Student: The target is bacterial small ribosomal subunit protein uS5: MVNQEYQQKLIDLRRTARVVAGGKRFTFRASLVVGNGRGEVGLGVGKGRDTALATEKALRQAKKNIITIPVTEQGSIPHQTEAKFRSARVIIKPAVAGHGLKVGGAARVILNLAGIKNASAKFLSRTKNKINTAKAVLTALGKFRQNK
The starting design is a 70-residue minibinder: EDDIERIFKEAAAEVGKEFPRAFDRAEEENPGPDDDDDDDGEDETVVPDDDLDEINDALNLAMAEAKARS

This is the structural model for those sequences.
Amino acid sequence: MVNQEYQQKLIDLRRTARVVAGGKRFTFRASLVVGNGRGEVGLGVGKGRDTALATEKALRQAKKNIITIPVTEQGSIPHQTEAKFRSARVIIKPAVAGHGLKVGGAARVILNLAGIKNASAKFLSRTKNKINTAKAVLTALGKFRQNK
Amino acid sequence: EDDIERIFKEAAAEVGKEFPRAFDRAEEENPGPDDDDDDDGEDETVVPDDDLDEINDALNLAMAEAKARS
């Protein structure tokens, strides 16, 4: 379809404080997912001295990392995939229409923005790192295109 | 799509006051995570999901208003 609006959603926003001579310094980190609801989705992480800058950088990175997923007519993925990123491991499974997304956290945001309406995910690791989990999800979703 | 980046930058600047407020609430209720980011530093404040949802709603609204003007 023609260039449609990309939607964006922050999945993580944090502030790191460091004590240096003369006071505290803050670094902000924003993680953002972009997608068009038609099979395109990307994740970006940005750091900056304020939240607006970090968020802007995250958007720019996410647009560079957009992948295309062949979403099925049922609003799902063609087949099961799995991936890991650092300690985060995920399996994403297709589902029939009406099943919905049985996925939580950052993975749910990614699948929603990609336009996947019916899928489930299992997280095979106990990490609570949202960003590594999101990257694992994107790696798994990229496997549909890697044979091109 | 350069316009979408500019619109997003403007919306983020307008909502920017909510970002500092969300960190203040997080420090009062949830003083920092302790196990997810090995490479960040000593002190970290993470915005809880509920506050993040409010920020995302405000961003979406600001972007929609900016698009309507352009």
Where do they meet?

Tutor: The binder has two helices joined by an acidic loop. On its first helix, Phe8, Phe19 and Phe23 cover a surface that includes target Leu13, Phe28, Leu32 and Leu59. The loop pairs with a target strand at Leu13 and Arg15, and the second helix lies against target Leu10. All structures and binding outcomes here are computed, not measured.

Student: Each round mutates the best design so far, the template. With D49W and L52N, would the binder hold the target more firmly?

Tutor: No, far less firmly, by prediction. On the second helix, binder Asp49 forms a salt bridge with target Lys130, while binder Leu52 rests on target Leu10, Ile11 and Asp12. The variant has no reliable pose, but losing a charge pair and a hydrophobic contact together is a plausible cause.

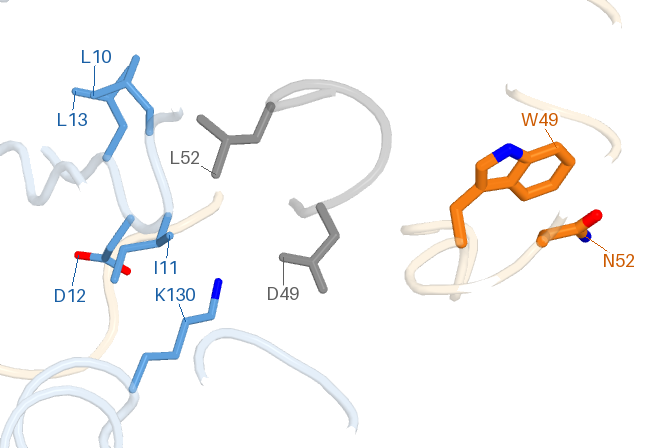
D49W and L52N overlaid on the earlier pose, with old side chains gray, new ones orange, and target Leu10, Leu13 and Lys130 among the residues in blue. Each close-up shows one of several predicted models, with close polar atoms joined by dashes; some don't hold up in repeat predictions, and the text doesn't count them.

Student: Does the D36V, E44Q variant bind less well than the template?

Tutor: No, it is predicted to bind about as well, so the template stays. In the binder's loop, Val36 gives up the contact with target Lys128. Binder Gln44 trades a salt bridge to target Arg14 for hydrogen bonds to Arg14 and Thr16, which may compensate.

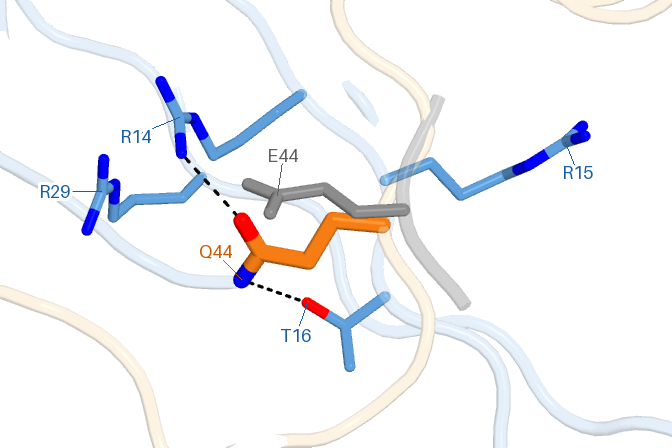
E44Q beside target Arg14, Arg15, Thr16 and Arg29.

Student: I'm curious whether D36E, D43L and T45P leave the target more firmly bound.

Tutor: No, less firmly in the prediction, with no dependable pose. Binder loop residues Asp43 and Thr45 make backbone hydrogen bonds to target Ala17 and Arg15. Proline lacks an amide hydrogen and could disrupt that pairing, though its effect isn't isolated.

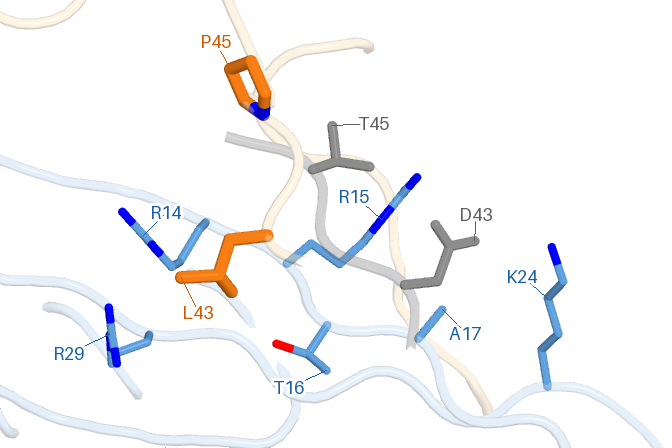
D43L and T45P overlaid on the earlier pose, near target Arg15, Thr16 and Ala17.

Student: Does P20M favor or disfavor binding?

Tutor: It favors predicted binding and enters the template. Binder Pro20 has no lasting target contact, whereas Met20 reaches target Phe28, and binder Asp24 gains a salt bridge to target Arg15. Methionine probably adds hydrophobic packing, and removing proline may also steady the first helix.

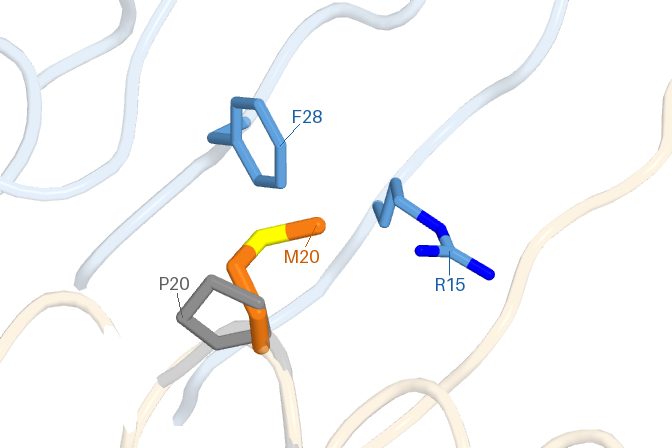
P20M beside target Arg15 and Phe28.

Student: Would it bind better or worse after F19L, E44Q and L59R?

Tutor: Far worse, the prediction says. Binder Phe19 covers target Leu10, Leu13, Thr51 and Thr55, and binder Leu59 also touches that Leu10. Shrinking one and charging the other may spoil this patch, while Gln44 removes a binder charge facing target Arg14. Without a trustworthy pose, that remains inference.

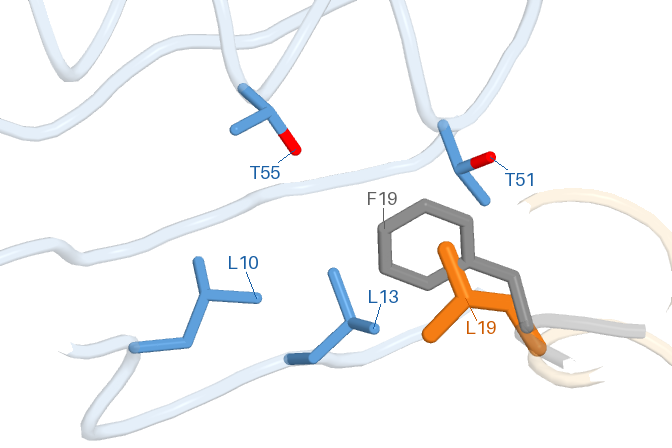
F19L beside target Leu10, Leu13, Thr51 and Thr55.

Student: Would F23L and D37N give a firmer hold?

Tutor: Yes, a firmer one is predicted, and both carry forward. Binder Leu23 touches target Leu13, Arg14, Arg15 and Phe28 just as phenylalanine does, and binder position 37 has no steady partner either way. Binder Glu5 gains a salt bridge to target Arg60, but some packing elsewhere disappears, so the contacts don't clearly explain the gain.

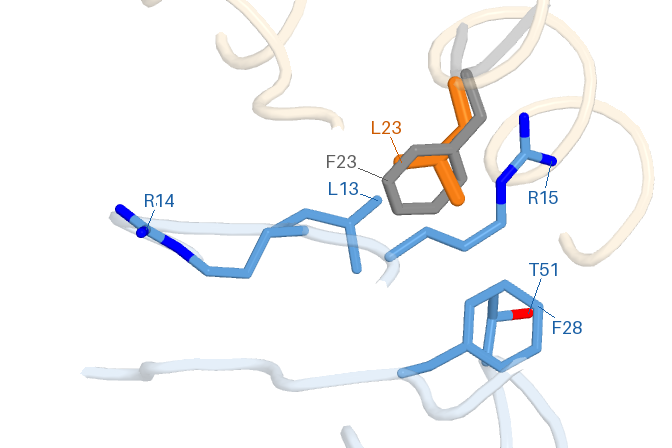
F23L beside target Leu13, Arg14, Arg15 and Phe28.

Student: Does the D36E, E44W, V46R variant bind less well?

Tutor: No, it is expected to bind better, and becomes the template. Binder Glu44 meets only target Arg14, whereas Trp44 spreads over target Arg14, Arg15, Thr16, Thr27, Phe28, Arg29 and Lys47. A broad ring suits the long stems of basic side chains. Binder Glu36 hydrogen-bonds to target Ser87 and Thr127, and binder Asp34 and Asp38 gain salt bridges. Binder Arg46 lies against target Arg14 despite their like charges. Tryptophan is an appealing explanation, but the credit belongs to the set.

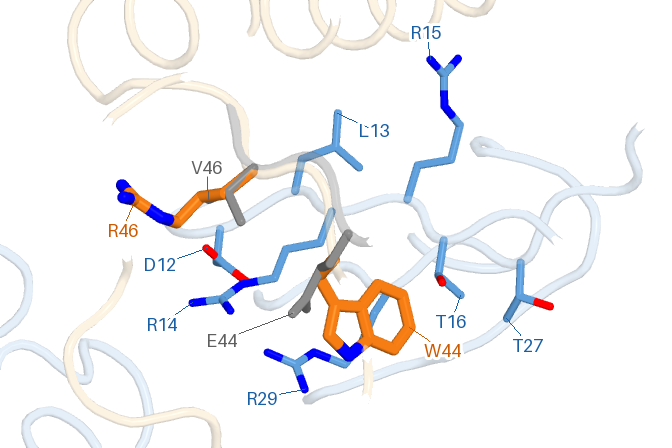
E44W and V46R beside target Arg14, Thr16, Thr27 and Arg29.

Student: I wonder whether K9Y, N37Y and E42L tighten the hold.

Tutor: No, the computed hold is similar, and the template stays. Binder Tyr9 keeps lysine's contact with target Glu56 and adds target Ala52 and Leu53, but binder Asp2 and Ile4 lose contacts, perhaps cancelling the gain. Binder positions 37 and 42 hardly engage the target before or after.

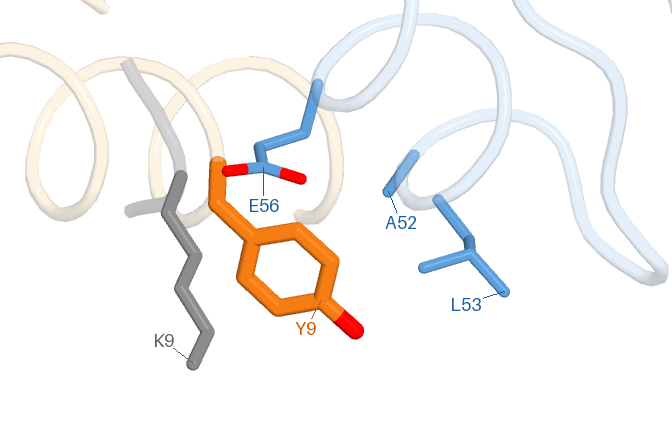
K9Y beside target Ala52, Leu53 and Glu56.

Student: Tell me whether A12L with F19R favors binding.

Tutor: The pair strongly disfavors it in the prediction. Binder Leu12 adds target Thr55 to alanine's contact with target Ala52, possibly crowding the helices. Binder Arg19 hydrogen-bonds to target Thr51, but loses target Thr55 and brings charge against target Leu13. Either could be costly.

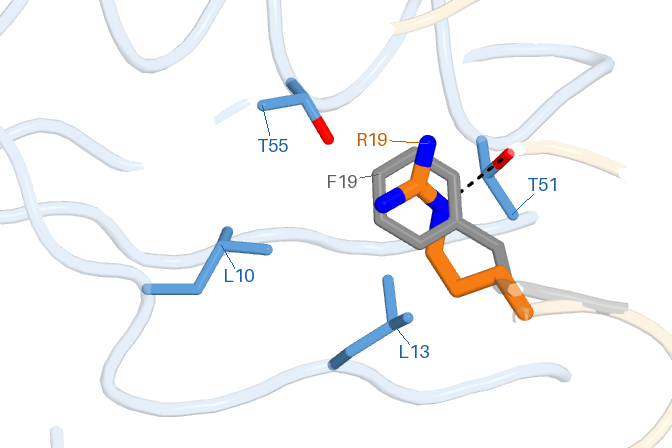
F19R beside target Leu10, Leu13, Thr51 and Thr55.

Student: Better or worse after I4Y and F19M?

Tutor: Better, as modelled, and both are kept. Binder Tyr4 retains isoleucine's contacts with target Tyr6 and Lys63, extends to target Val34 and Leu59, and hydrogen-bonds to target Gln8. A ring with a polar tip seems suited to that mixed surface. Binder Met19 preserves packing against target Leu13, Thr51 and Thr55. Their separate contributions are unknown.

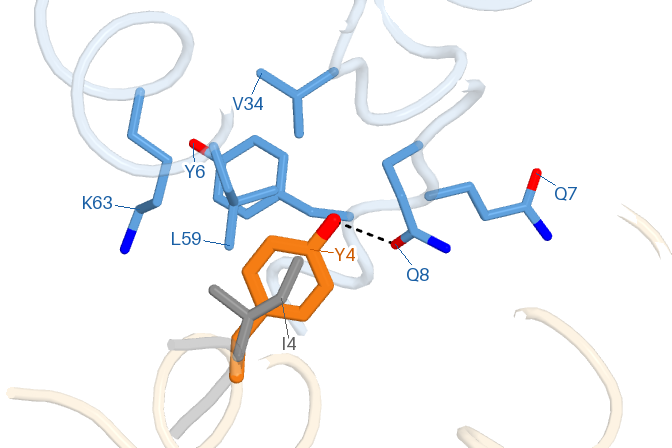
I4Y beside target Tyr6, Gln8, Val34, Leu59 and Lys63.

Student: With A12L and T45V, would the binder hold on more firmly?

Tutor: No, far less firmly, by prediction. Binder Val45 keeps the backbone bond to target Arg15. Binder Leu12, however, shifts from target Ala52 to Thr55 and Glu56, and binder Tyr4 loses target Tyr6 and Gln8. Both A12L variants fare badly, suggesting there is little room here.

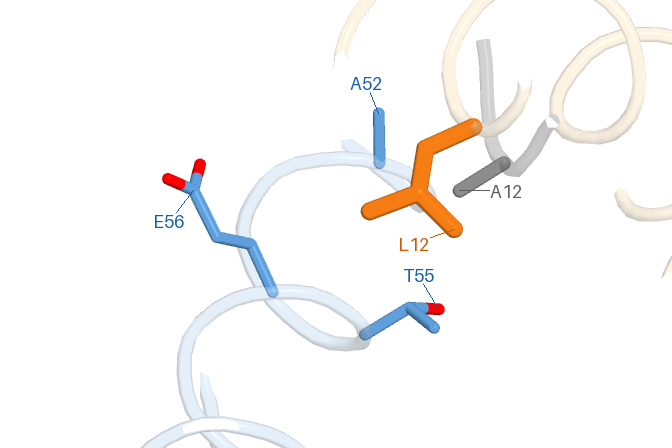
A12L beside target Ala52, Thr55 and Glu56.

Student: Does the R46V, A58K variant bind less well than the template?

Tutor: No, about as well in the prediction, and neither mutation is adopted. Valine at binder position 46 leans on target Arg14 as arginine does, and binder position 58 makes no persistent contact as alanine or lysine.

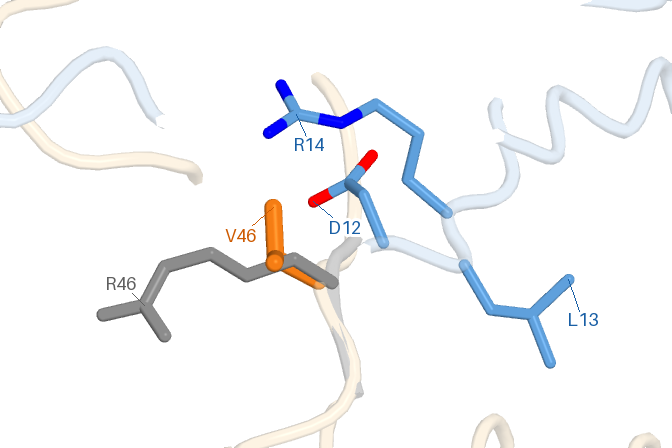
R46V beside target Asp12, Leu13 and Arg14.

Student: I'm curious whether R46V with T45V binds more firmly.

Tutor: No, predicted binding is about level, so the template stands. The binder keeps its backbone bond to target Arg15 and its packing against target Arg14. Backbone pairing needn't depend on threonine's hydroxyl. This tolerance of T45V also points toward A12L as the problem in their shared round.

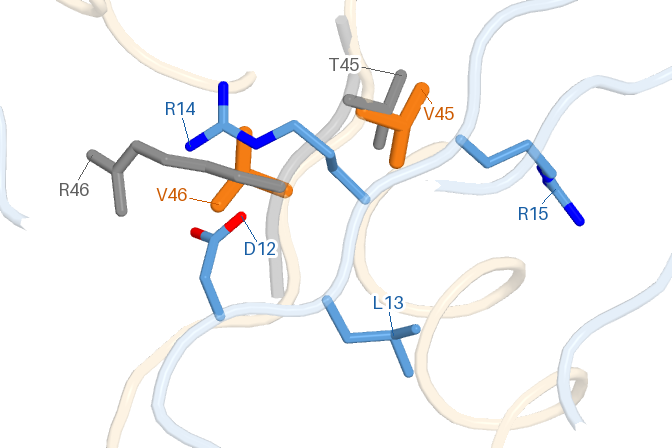
T45V and R46V beside target Asp12, Leu13, Arg14 and Arg15.

Student: Do E27D, R46D and V47M favor or disfavor binding?

Tutor: They disfavor it, as computed. The shorter binder Asp27 keeps a salt bridge to target Arg15 but loses target Lys24. Binder Asp46 pairs with target Arg14, yet sits near the like-charged target Asp12. Binder Met47 still touches target Leu13 but loses valine's backbone pairing with it. Any of these might contribute.

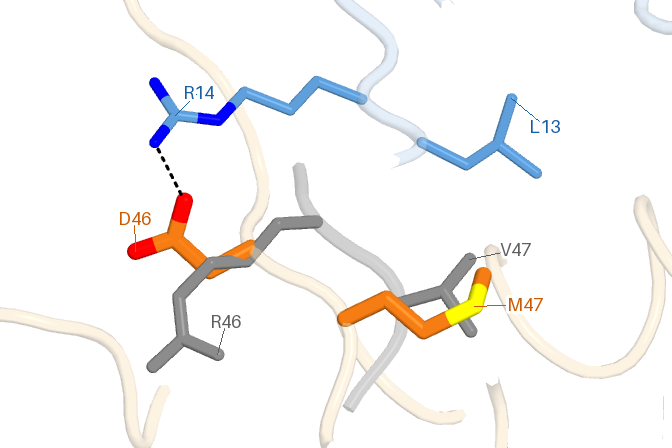
R46D and V47M beside target Leu13 and Arg14.

Student: Would binding be better or worse after D43L and R46V?

Tutor: Neither, it is expected to be similar, leaving the template unchanged. Binder position 43 bonds to target Thr16 through its backbone, which leucine can also do, and binder Val46 again maintains contact with target Arg14.

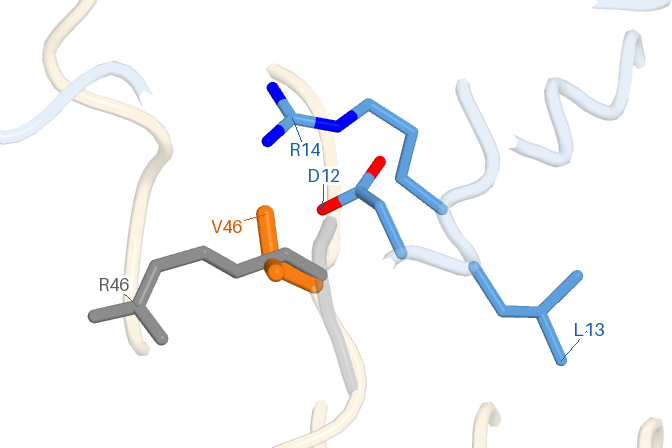
R46V near target Asp12, Leu13 and Arg14.

Student: Would pairing D43L with E42Q give a firmer hold?

Tutor: No, the modelled hold is much the same, and neither is kept. Both binder positions retain their hydrogen bonds to target Thr16, so their negative charges appear dispensable.

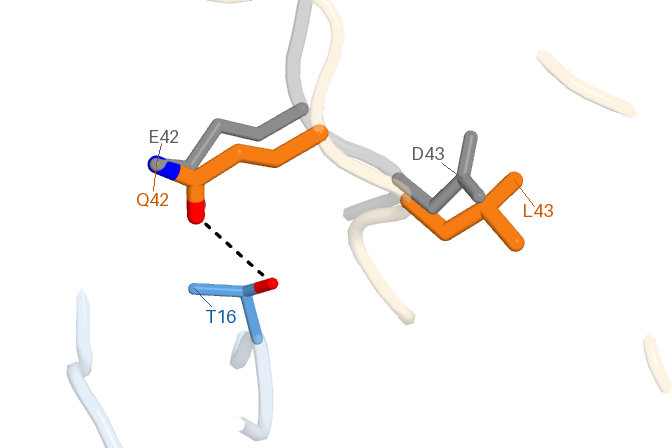
E42Q and D43L beside target Thr16.

Student: Does the F8R variant bind less well?

Tutor: Yes, far less well, by prediction. Binder Phe8 nestles among target Gln8, Leu32, Thr55 and Leu59, whereas arginine only grazes that Leu59. Nearby binder Asp2 and Tyr4 lose contacts too. Since this mutation comes alone, it is good evidence that the ring anchors the first helix in a largely nonpolar patch.

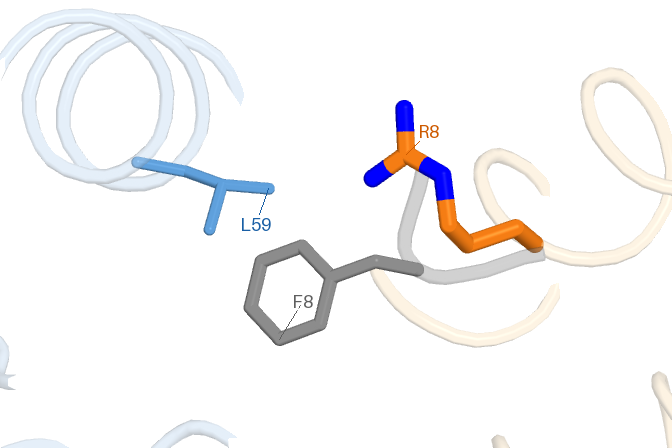
F8R beside target Leu59, with the earlier binder overlaid on the new pose.

Student: I'd like to know whether F8N, W44Y and T45D leave the target more firmly bound.

Tutor: No, less firmly, as computed. Of phenylalanine's partners, binder Asn8 keeps only target Leu59. Binder Tyr44 lacks tryptophan's reach to target Thr27 and Lys47, while binder Asp45 preserves the backbone bond to target Arg15. Reduced packing at either aromatic position could explain it.

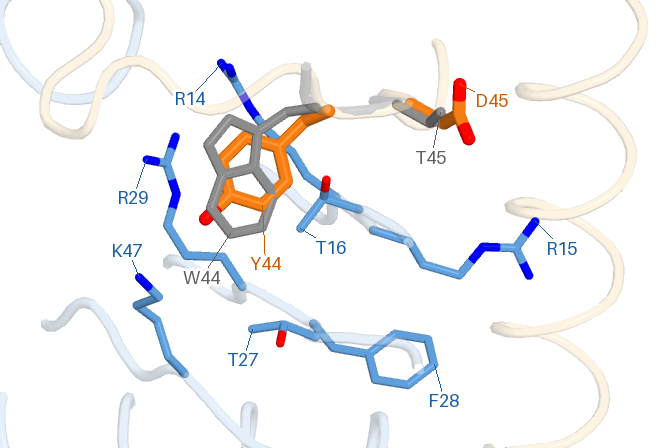
W44Y and T45D beside target Arg14, Arg15, Thr27, Arg29 and Lys47.

Student: Better or worse after Y4L and V47W?

Tutor: Far worse, the prediction says. Binder Leu4 keeps target Tyr6 and Lys63 but loses target Val34, Leu59 and the hydrogen bond to Gln8. Binder Trp47 touches target Leu13 without valine's backbone pairing, perhaps because its bulk displaces the loop. The two effects can't be separated.

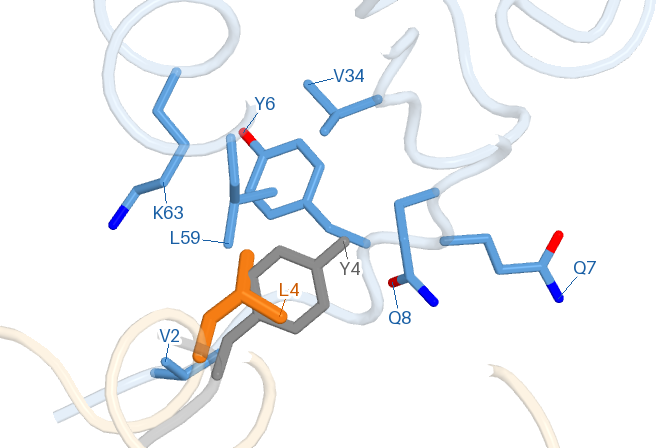
Y4L beside target Tyr6, Gln8, Val34, Leu59 and Lys63.

Student: Which design comes out best overall?

Tutor: The template carrying I4Y, F19M, P20M, F23L, D36E, D37N, E44W and V46R. It is predicted to bind far better than the start, with a confidently modelled interface. Its sequence is: EDDYERIFKEAAAEVGKEMMRALDRAEEENPGPDDENDDDGEDWTRVPDDDLDEINDALNLAMAEAKARS

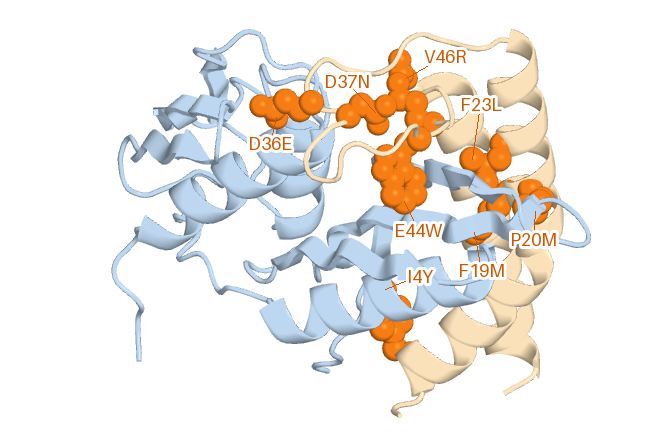
The whole final complex, with the target pale blue, the binder pale orange, and side chains that differ from the start as orange spheres.

Student: So what does this target want from a binder?

Tutor: On the binder's first helix, the predictions favor Phe8 against target Leu32 and Leu59, and Met20 against target Phe28. Single mutations support both. Combined mutations suggest a polar-tipped ring at binder position 4, a small residue at 12, and hydrophobic side chains such as Met19 and Leu23 over target Leu13.

In the binder's loop, they favor a broad aromatic at 44, acidic residues facing the target's arginines and lysines, and backbone pairing from 45 and 47 to target Arg15 and Leu13. Binder positions 42, 43 and 46 tolerate some change. On its second helix, Asp49 and Leu52 look worth keeping.

The predictions argue against arginine or asparagine at binder position 8, bulk at 12 or 47, charge at 19 or 59, and proline at 45, although only F8R is tested alone.